# Fitting a nanobody to a Photorhabdus chaperone

How does a binder cover greasy side chains without stranding the charges beside them? This site on a molecular chaperone from Photorhabdus mixes aromatic, aliphatic and charged residues across strands and loops. Burying nonpolar surface is generally favorable, but a charge stripped of water needs a new partner.

The target sequence, which may be one domain of the protein: MRIIYINPTQTFELYAAGNIVMPTTHHPNFTIKNNGPAPIRAVNYWSSPFGDYNQYTFIEIQPGETKSLQRLPNPVYFYKVVVINLSGYQYAEAEVTELYPSPHPAL

The starting binder, a 115-residue nanobody: EVQLVESGGGLVQAGESLRLSCAASGSLSNVLWIGWYRQPPGKQREGVAAIDRDGNTAYAESVKGRFAISKANAKNTVYLQMNSLRPEDTAVYYCKVRRVFGSYWGQGTQVTVSS

Predicted complex (target, then binder):
């Protein structure tokens, strides 16, 4: 668990990993508690070896809420997560916990 | 900041070889890979080859076995050796540096392969 601080309108670069050789599911899920006062959005992205990052999904977390952002279930070459402060005037403090889920297919 | 200068393009006959160079200047820390893209006439830009900081390489299927990417450690220079060139390899070739956050592109070098 770590605490991050995000200035108004800032995009915080929380996580990035990958390589050009082999795709993997070995990326963390994030549980994020927003201590406020600003609302925040966490977004994850993936890419092929040569492609640009594509958004997979996002969560929006209001002050006082705790939500989890799950990684892609499929192997990807590159993966990143950002946290965006949605306020123009307020900072955001968030508690971030990462957990690596098993690479077990659900099908 | 990173600046990229490509060289080595030109006009060649089918079956011949060319070697492209990409000279990088500036800070190369936090680089994921350096590689080559190409844009054929009237088509979208496509990936060709890349080499990462560990020396691993990746290639587009259309160039595997014909193209080889390498890196000169002392010169911050990446090379693309293009053998057995075909008319369909005609394109503007771009060097690209991909960082964890952000990318840089060269201005491109023209490669023309006549039949």
């Amino acid at each position: 668990m770590r605490i991050i601080y995000i200035n108004p309108t800032q995009t915080f670069e929380l996580y990035a990993a990958g390589n050009i050789v082999m795709p993997t599911t070995h990326h963390p899920n994030f549980t994020i508690k927003n201590n406020g006062p600003a609302p925040i959005r966490a977004v994850n992205y993936w890419s092929s070896p040569f492609g640009d990052y594509n958004q997979y999904t996002f969560i929006e977390i209001q002050p006082g809420e705790t939500k989890s952002l799950q990684r892609l279930p499929n192997p990807v070459y590159f993966y990143k997560v950002v946290v965006i402060n949605l306020s123009g005037y307020q900072y955001a403090e968030a508690e971030v916990t990462e957990l690596y889920p098993s690479p077990h297919p659900a099908l | 900041e990173v600046q990229l200068v490509e060289s080595g393009g030109g006009l060649v006959q089918a079956g011949e070889s060319l070697r492209l160079s990409c000279a990088a200047s500036g800070s190369l820390s936090n680089v994921l890979w350096i590689g080559w893209y190409r844009q054929p006439p009237g088509k979208q830009r496509e990936g060709v080859a890349a080499i990462d900081r560990d020396g691993n390489t990746a290639y587009a299927e259309s160039v595997k076995g014909r193209f080889a990417i390498s890196k000169a450690n002392a010169k911050n220079t990446v090379y693309l050796q293009m053998n057995s060139l075909r008319p369909e390899d005609t394109a503007v070739y771009y060097c690209k540096v991909r960082r964890v956050f952000g990318s840089y592109w060269g201005q491109g070098t023209q490669v023309t392969v006549s039949s």

Every structure here is a model, and every verdict on binding is a prediction drawn from it, with nothing measured. Residues are numbered sequentially along each chain, without an antibody numbering scheme. Each variant is built on and compared with the reference, the best design so far, beginning with the starting binder.

## 1. F101D

The binder's Phe101, in CDR3, packs against the target's Glu13, Ala16 and Lys80. What happens when aspartate replaces the ring?

Prediction: The mutation is expected to hurt, and the model finds no reliable binding arrangement. Aspartate could in principle pair with Lys80, but it probably suffers from lost nonpolar surface and the like charge of Glu13.

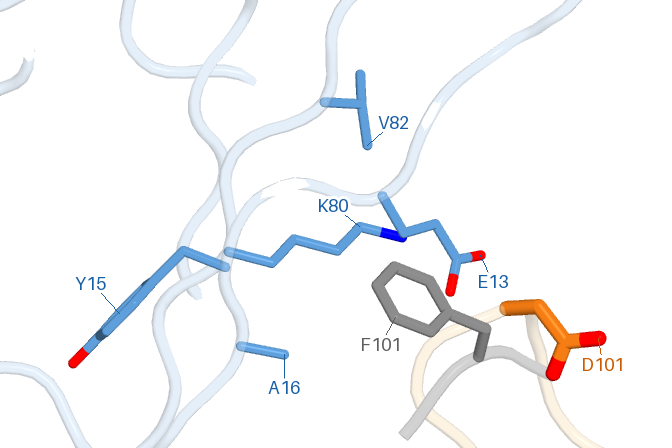
F101D near target Glu13, Ala16 and Lys80, with the old side chain gray, the new one orange and target residues blue. Throughout, dashed lines are the polar contacts of just the one model drawn; a bond that most other predictions lack is treated as absent in the text.

## 2. R98H/V100A/F101W

In CDR3, Arg98 hydrogen-bonds to the target's Ser47 and lies against its Tyr53 and Phe78. Val100 touches target Ala16, as does Phe101. How does the loop fare with all three replaced?

Prediction: Together they are expected to hurt, leaving the binder's placement uncertain. Histidine lacks arginine's reach, alanine offers less surface and tryptophan needs more room, but their effects cannot be separated.

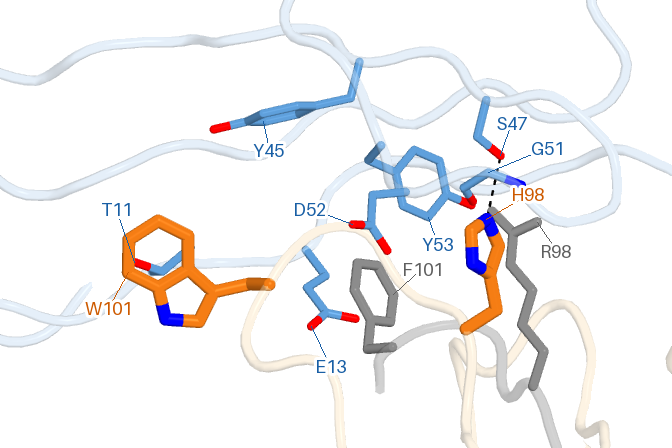
R98H and F101W with target residues including Glu13, Ser47 and Tyr53.

## 3. L32F/D52P/F101L

The binder's Leu32, in CDR1, rests on target Phe78, and its Asp52, in CDR2, on target Ile20. What comes of changing both while leucine replaces Phe101 beside target Glu13, Ala16 and Lys80?

Prediction: This set is expected to hurt, and no dependable complex emerges. Proline may distort CDR2, though either of the other mutations could be responsible.

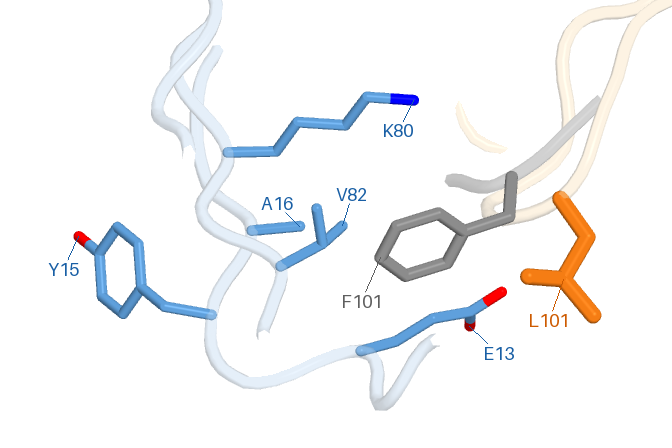
F101L near target Glu13, Ala16 and Lys80, with the variant overlaid on the earlier design's pose.

## 4. S103K

Ser103, in CDR3, makes no lasting contact with the target. What does a long, positive side chain do here?

Prediction: Lysine is expected to hurt. The model cannot place the binder with confidence, and the serine's lack of contacts leaves the reason open.

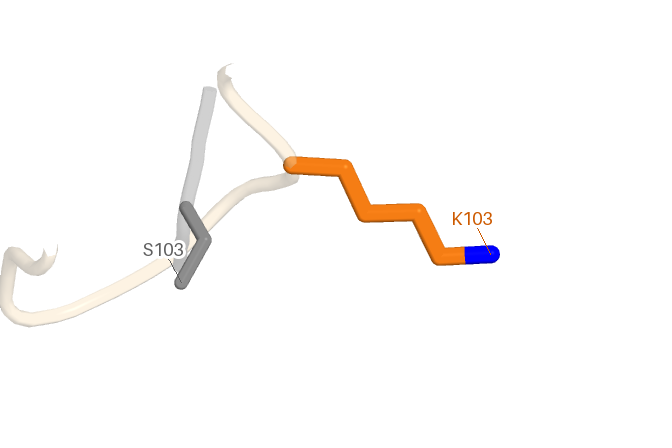
S103K overlaid on the earlier design's pose, with no target residue near enough to draw.

## 5. A50Y

The binder's Ala50, in CDR2, touches the target's Phe50. How does a tyrosine fare in place of that methyl group?

Prediction: It is expected to help greatly, and A50Y enters the reference. Tyr50 still packs on target Phe50, presumably with much more surface.

The surroundings shift too. Binder Tyr37 gives up its packing and backbone hydrogen bond with Phe50, and Ala58 loosens from target Ile20. Meanwhile binder Asp52 gains a hydrogen bond to the Ile20 backbone, Val100 reaches target Glu13 and Phe101 reaches target Thr11. The benefit may come from this reseating as well as from the paired rings.

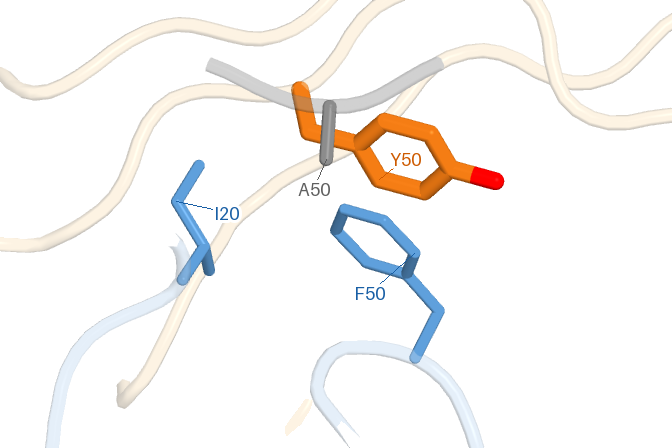
A50Y beside target Ile20 and Phe50.

## 6. N56M

Asn56, in CDR2, lies against the target's Val21. Is methionine a suitable neighbor for that valine?

Prediction: The swap is expected to hurt badly, with no trustworthy docking left. A nonpolar neighbor alone evidently does not justify a nonpolar replacement. Asparagine's compact amide may support the turn of the loop.

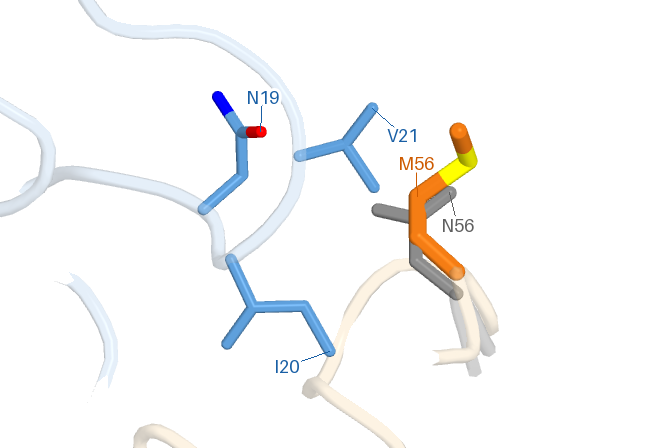
N56M near target Asn19, Ile20 and Val21.

## 7. F101Y

In the reference, Phe101 now packs on the target's Thr11, Glu13 and Val82. What difference does one hydroxyl make?

Prediction: The addition is expected to hurt. Tyr101 keeps only the Glu13 contact, so the hydroxyl may push the ring away from Thr11 and Val82.

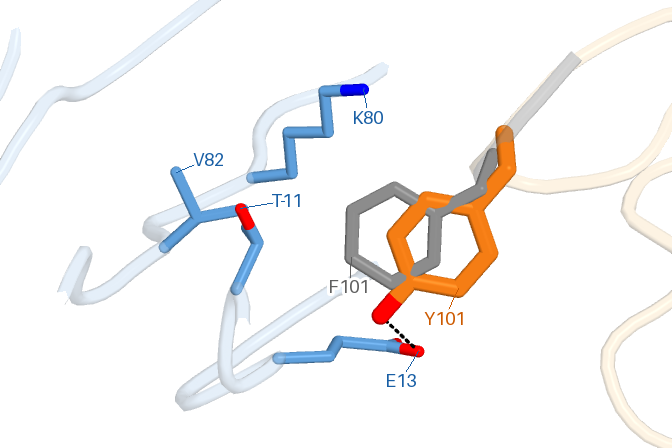
F101Y with target Thr11, Glu13, Lys80 and Val82.

## 8. T57L

Thr57, in CDR2, only grazes the target's Ile20 and Val21. Does leucine change anything?

Prediction: Leucine is expected to help, so T57L joins A50Y in the reference. Leu57 brushes the same two residues just as lightly, and the contacts do not explain the gain.

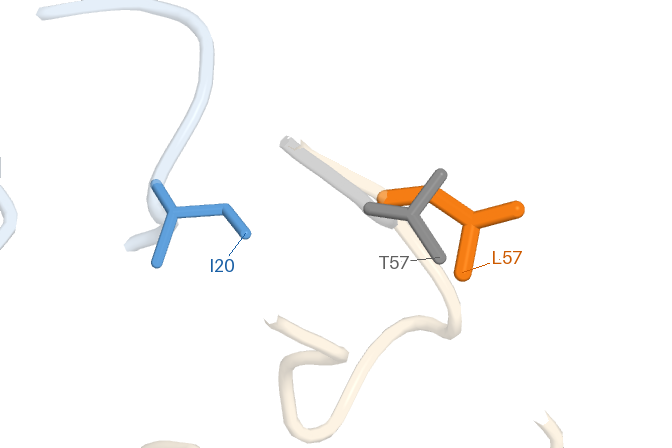
T57L near target Ile20.

## 9. Y50A/A58L/F101L

Binder Tyr50 packs on target Phe50, Ala58 skims target Ile20 and Phe50, and Phe101 covers target Thr11, Glu13 and Val82. What follows when both rings go and position 58 grows?

Prediction: The combination is expected to hurt severely. Leu58 packs on target Ile20, Pro49 and Phe50, while Leu101 makes only glancing contact. Ala50 still touches Phe50 and binder Tyr37 returns to it, but Trp33 loses it, and Arg98 loses a hydrogen bond to the target's Pro49 backbone. Given variant 5, removing Tyr50 is the likeliest cause, though it is not isolated here.

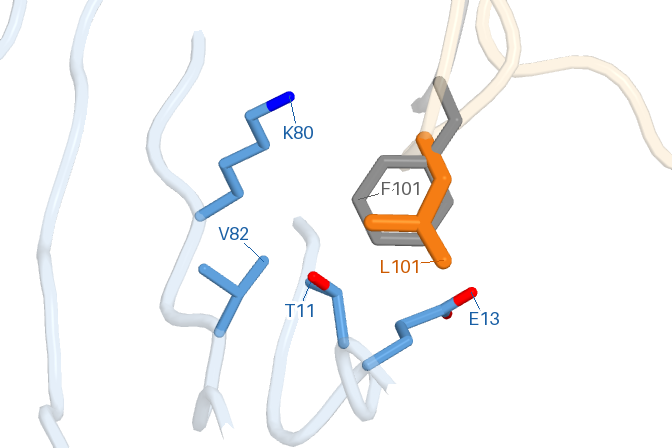
F101L with target Thr11, Glu13, Lys80 and Val82.

## 10. S103K

Ser103 still has no steady partner on the target. How does lysine fare now that the binder carries Tyr50 and Leu57?

Prediction: Once more it is expected to hurt. This time Lys103 forms a salt bridge with the target's Asp52, and binder Arg98 gains packing on target Tyr53. An exposed ion pair may fail to repay the cost of shedding water and fixing a flexible chain.

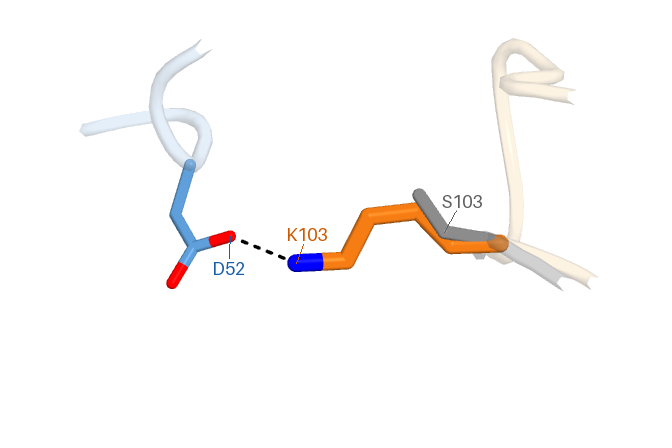
S103K beside target Asp52.

## 11. A58L

Ala58, at the end of CDR2, lightly touches target Ile20 and Phe50. What does leucine do here on its own?

Prediction: It is expected to make little difference, and the reference keeps alanine. Leu58 packs on target Ile20, Val21 and Phe50, and Arg98 picks up target Tyr53. There seems to be room for the larger side chain, but more contact need not mean stronger predicted binding.

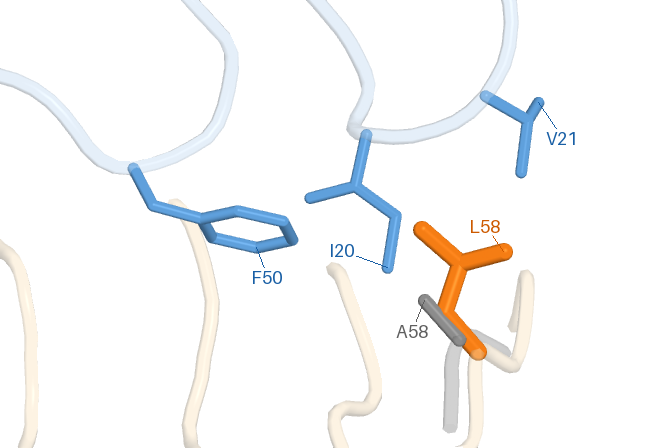
A58L with target Ile20, Val21 and Phe50.

## 12. S29T/L32E/S103K

Binder Leu32 now lies against the target's Tyr53 and Phe78, while Ser29 and Ser103 have no regular partners. What results from a threonine and two new charges?

Prediction: The three are expected to hurt. Glu32 keeps both aromatic contacts and hydrogen-bonds to Tyr53, Lys103 pairs with target Asp52, and Thr29 remains unengaged. Arg98 gains packing on the same two rings but loses its bond to the Pro49 backbone. These contacts single out no cause.

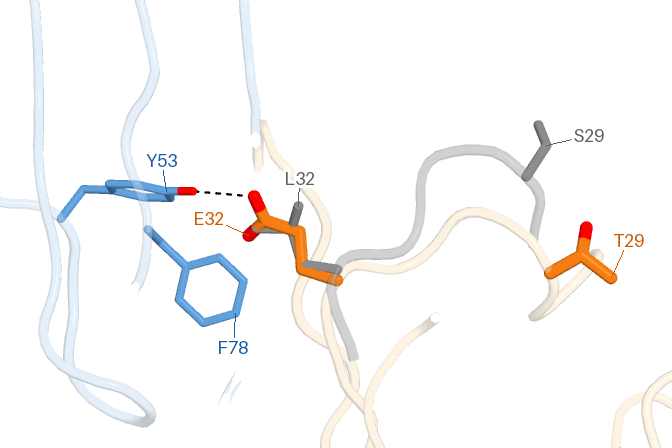
L32E and S29T with target Tyr53 and Phe78.

## 13. Y50V

The binder's Tyr50 packs against the target's Phe50. Can valine take over that role?

Prediction: Valine is expected to hurt a great deal, and the binder no longer docks convincingly. With alanine also inferior, the position seems to want the reach and flat face of a ring, beyond simple hydrophobicity.

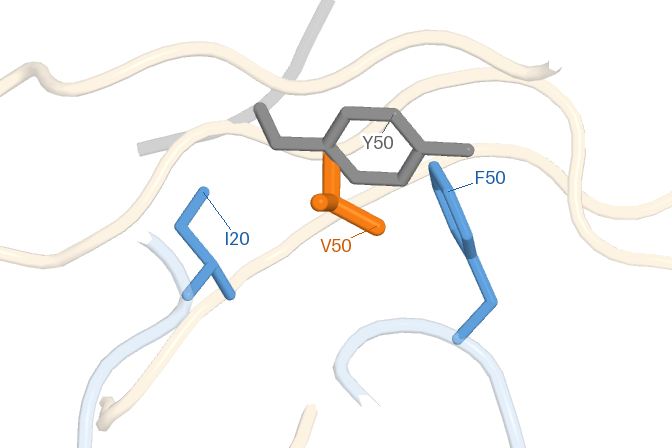
Y50V near target Ile20 and Phe50.

## 14. L32M

Leu32 spans target Tyr53 and Phe78. How does unbranched methionine compare?

Prediction: It is expected to hurt. Met32 keeps Phe78 but trades Tyr53 for target Ala16 and Ala17. Binder Arg53 gains a hydrogen bond to the Ala16 backbone, and Arg98 packs on Tyr53. These gains apparently do not make up for position 32 leaving one of the rings.

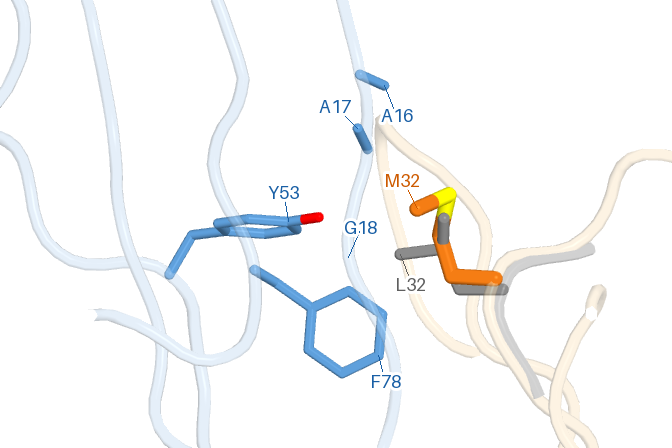
L32M with target Ala16, Ala17, Tyr53 and Phe78.

## 15. L32T

What if the same leucine, lying on target Tyr53 and Phe78, becomes a shorter, polar threonine?

Prediction: The mutation is expected to hurt substantially. Thr32 touches only Phe78, although Arg98 again picks up Tyr53. Like methionine, threonine misses the second ring, and it gains no other partner, which may explain the larger penalty.

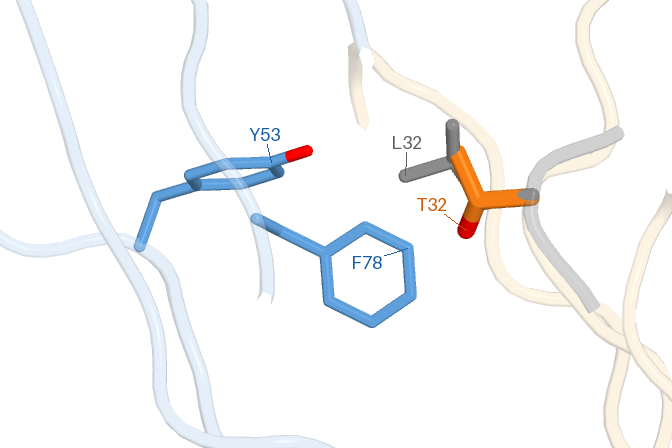
L32T beside target Tyr53 and Phe78.

## 16. Y50A/V100T/F101L

Binder Val100 packs on target Glu13 and Ala16, and its backbone hydrogen-bonds to target Lys80. What happens when it becomes threonine, while Tyr50 (on target Phe50) and Phe101 (on target Thr11, Glu13 and Val82) both shrink?

Prediction: This variant is expected to hurt heavily. Thr100 keeps its packing and bonds to Glu13 but loses the Lys80 bond, and Leu101 holds only Glu13. As in variant 9, Tyr37 returns to target Phe50, Trp33 leaves it, and Arg98 lets go of Pro49. Losing Tyr50 is again the main suspect, though the other mutations may contribute.

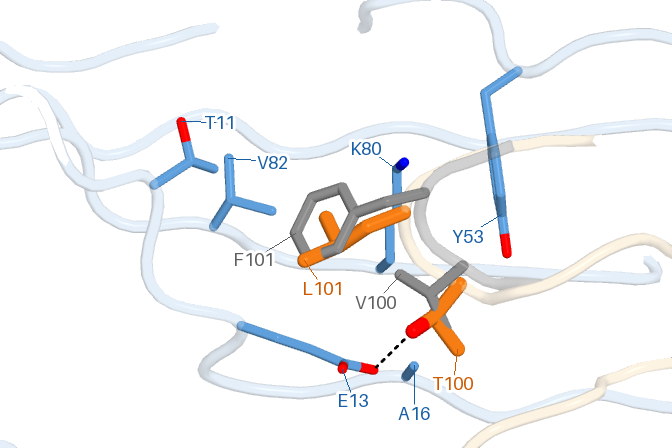
V100T and F101L with target residues including Glu13, Ala16 and Lys80.

## 17. L32E/F101L/S103K

Leu32 contacts target Tyr53 and Phe78, Phe101 contacts target Thr11, Glu13 and Val82, and Ser103 has no steady partner. How do glutamate, leucine and lysine work together?

Prediction: They are expected to help, and all three pass into the reference. Glu32 packs on both rings and hydrogen-bonds to Tyr53, Lys103 bridges to target Asp52, and Leu101 only skims its neighbors. Arg98 gains packing on Tyr53 and Phe78 while losing its Pro49 bond.

Variant 12 makes much the same new contacts with the opposite result, but it carries Thr29 and retains Phe101. The smaller Leu101 might let CDR3 settle around the new polar pairs, yet no single mutation can be credited.

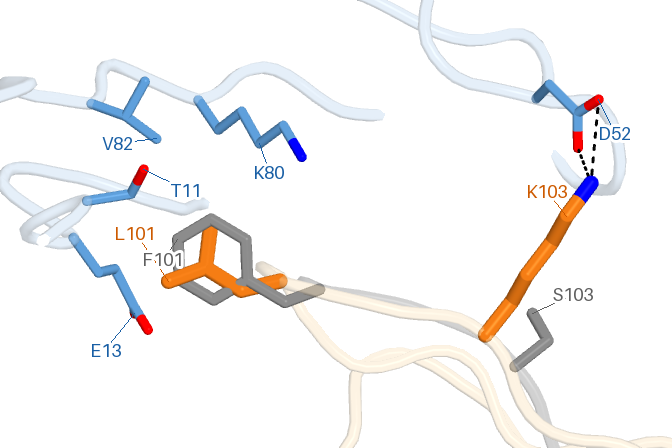
F101L and S103K with target Thr11, Glu13, Asp52, Lys80 and Val82.

## 18. R98L

Binder Arg98 hydrogen-bonds to target Ser47 and the Gly51 backbone while packing on Tyr53 and Phe78. What does a purely nonpolar side chain do in this spot?

Prediction: Leucine is expected to hurt sharply. It packs on target Asp52, Tyr53 and Phe78 but cannot make either hydrogen bond. Binder Val100 shifts from target Glu13, Ala16 and Lys80 to Tyr45. New salt bridges, from binder Glu32 to target Lys80 and binder Lys96 to target Asp52, do not compensate. Arginine's polar tip probably holds CDR3 in register.

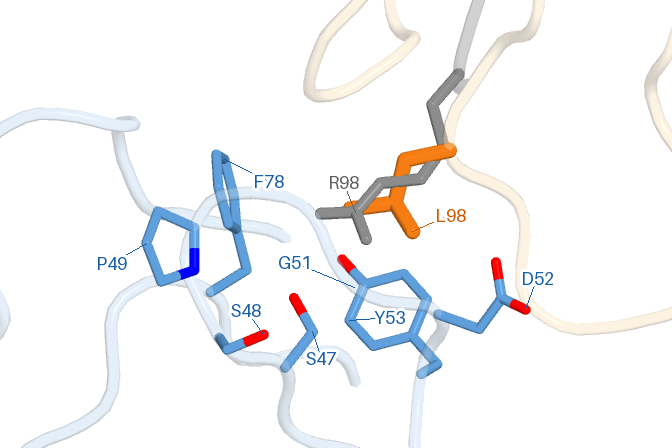
R98L with target Ser47, Gly51, Asp52, Tyr53 and Phe78.

## What this target wants

The best design is variant 17, which carries L32E/A50Y/T57L/F101L/S103K. It has a confidently modelled interface and is predicted to bind far better than the start.

Its sequence: EVQLVESGGGLVQAGESLRLSCAASGSLSNVEWIGWYRQPPGKQREGVAYIDRDGNLAYAESVKGRFAISKANAKNTVYLQMNSLRPEDTAVYYCKVRRVLGKYWGQGTQVTVSS

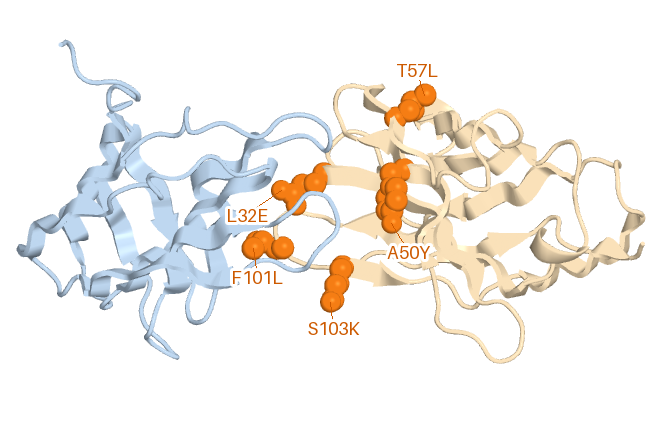
The final complex, with the target pale blue, the binder pale orange and the side chains that differ from the start as orange spheres.

The predictions favor a ring at binder position 50 against the target's Phe50, with tyrosine well ahead of alanine or valine. They favor arginine at 98, which both packs on target Tyr53 and Phe78 and bonds to Ser47 and Gly51. Position 32 does best when it reaches both of those rings, as leucine does, or as glutamate does with an added hydrogen bond.

Around these, binder Trp33 covers target Ile20, Phe50 and Phe78 and bonds to the Pro49 backbone, though it is never varied. Binder Asp52 and Asn56 hold the target's loop around Ile20, and Val100 sits on target Glu13, Ala16 and Lys80. Leucine is favored at 57 for reasons the contacts do not reveal, and merely tolerated at 58.

The predictions argue against methionine at 56, methionine or threonine at 32, leucine at 98, and aspartate or tyrosine at 101. Lys103 is disfavored alone, even when it forms a salt bridge, and appears in an improvement only with both Glu32 and Leu101, so those three are best kept as a set.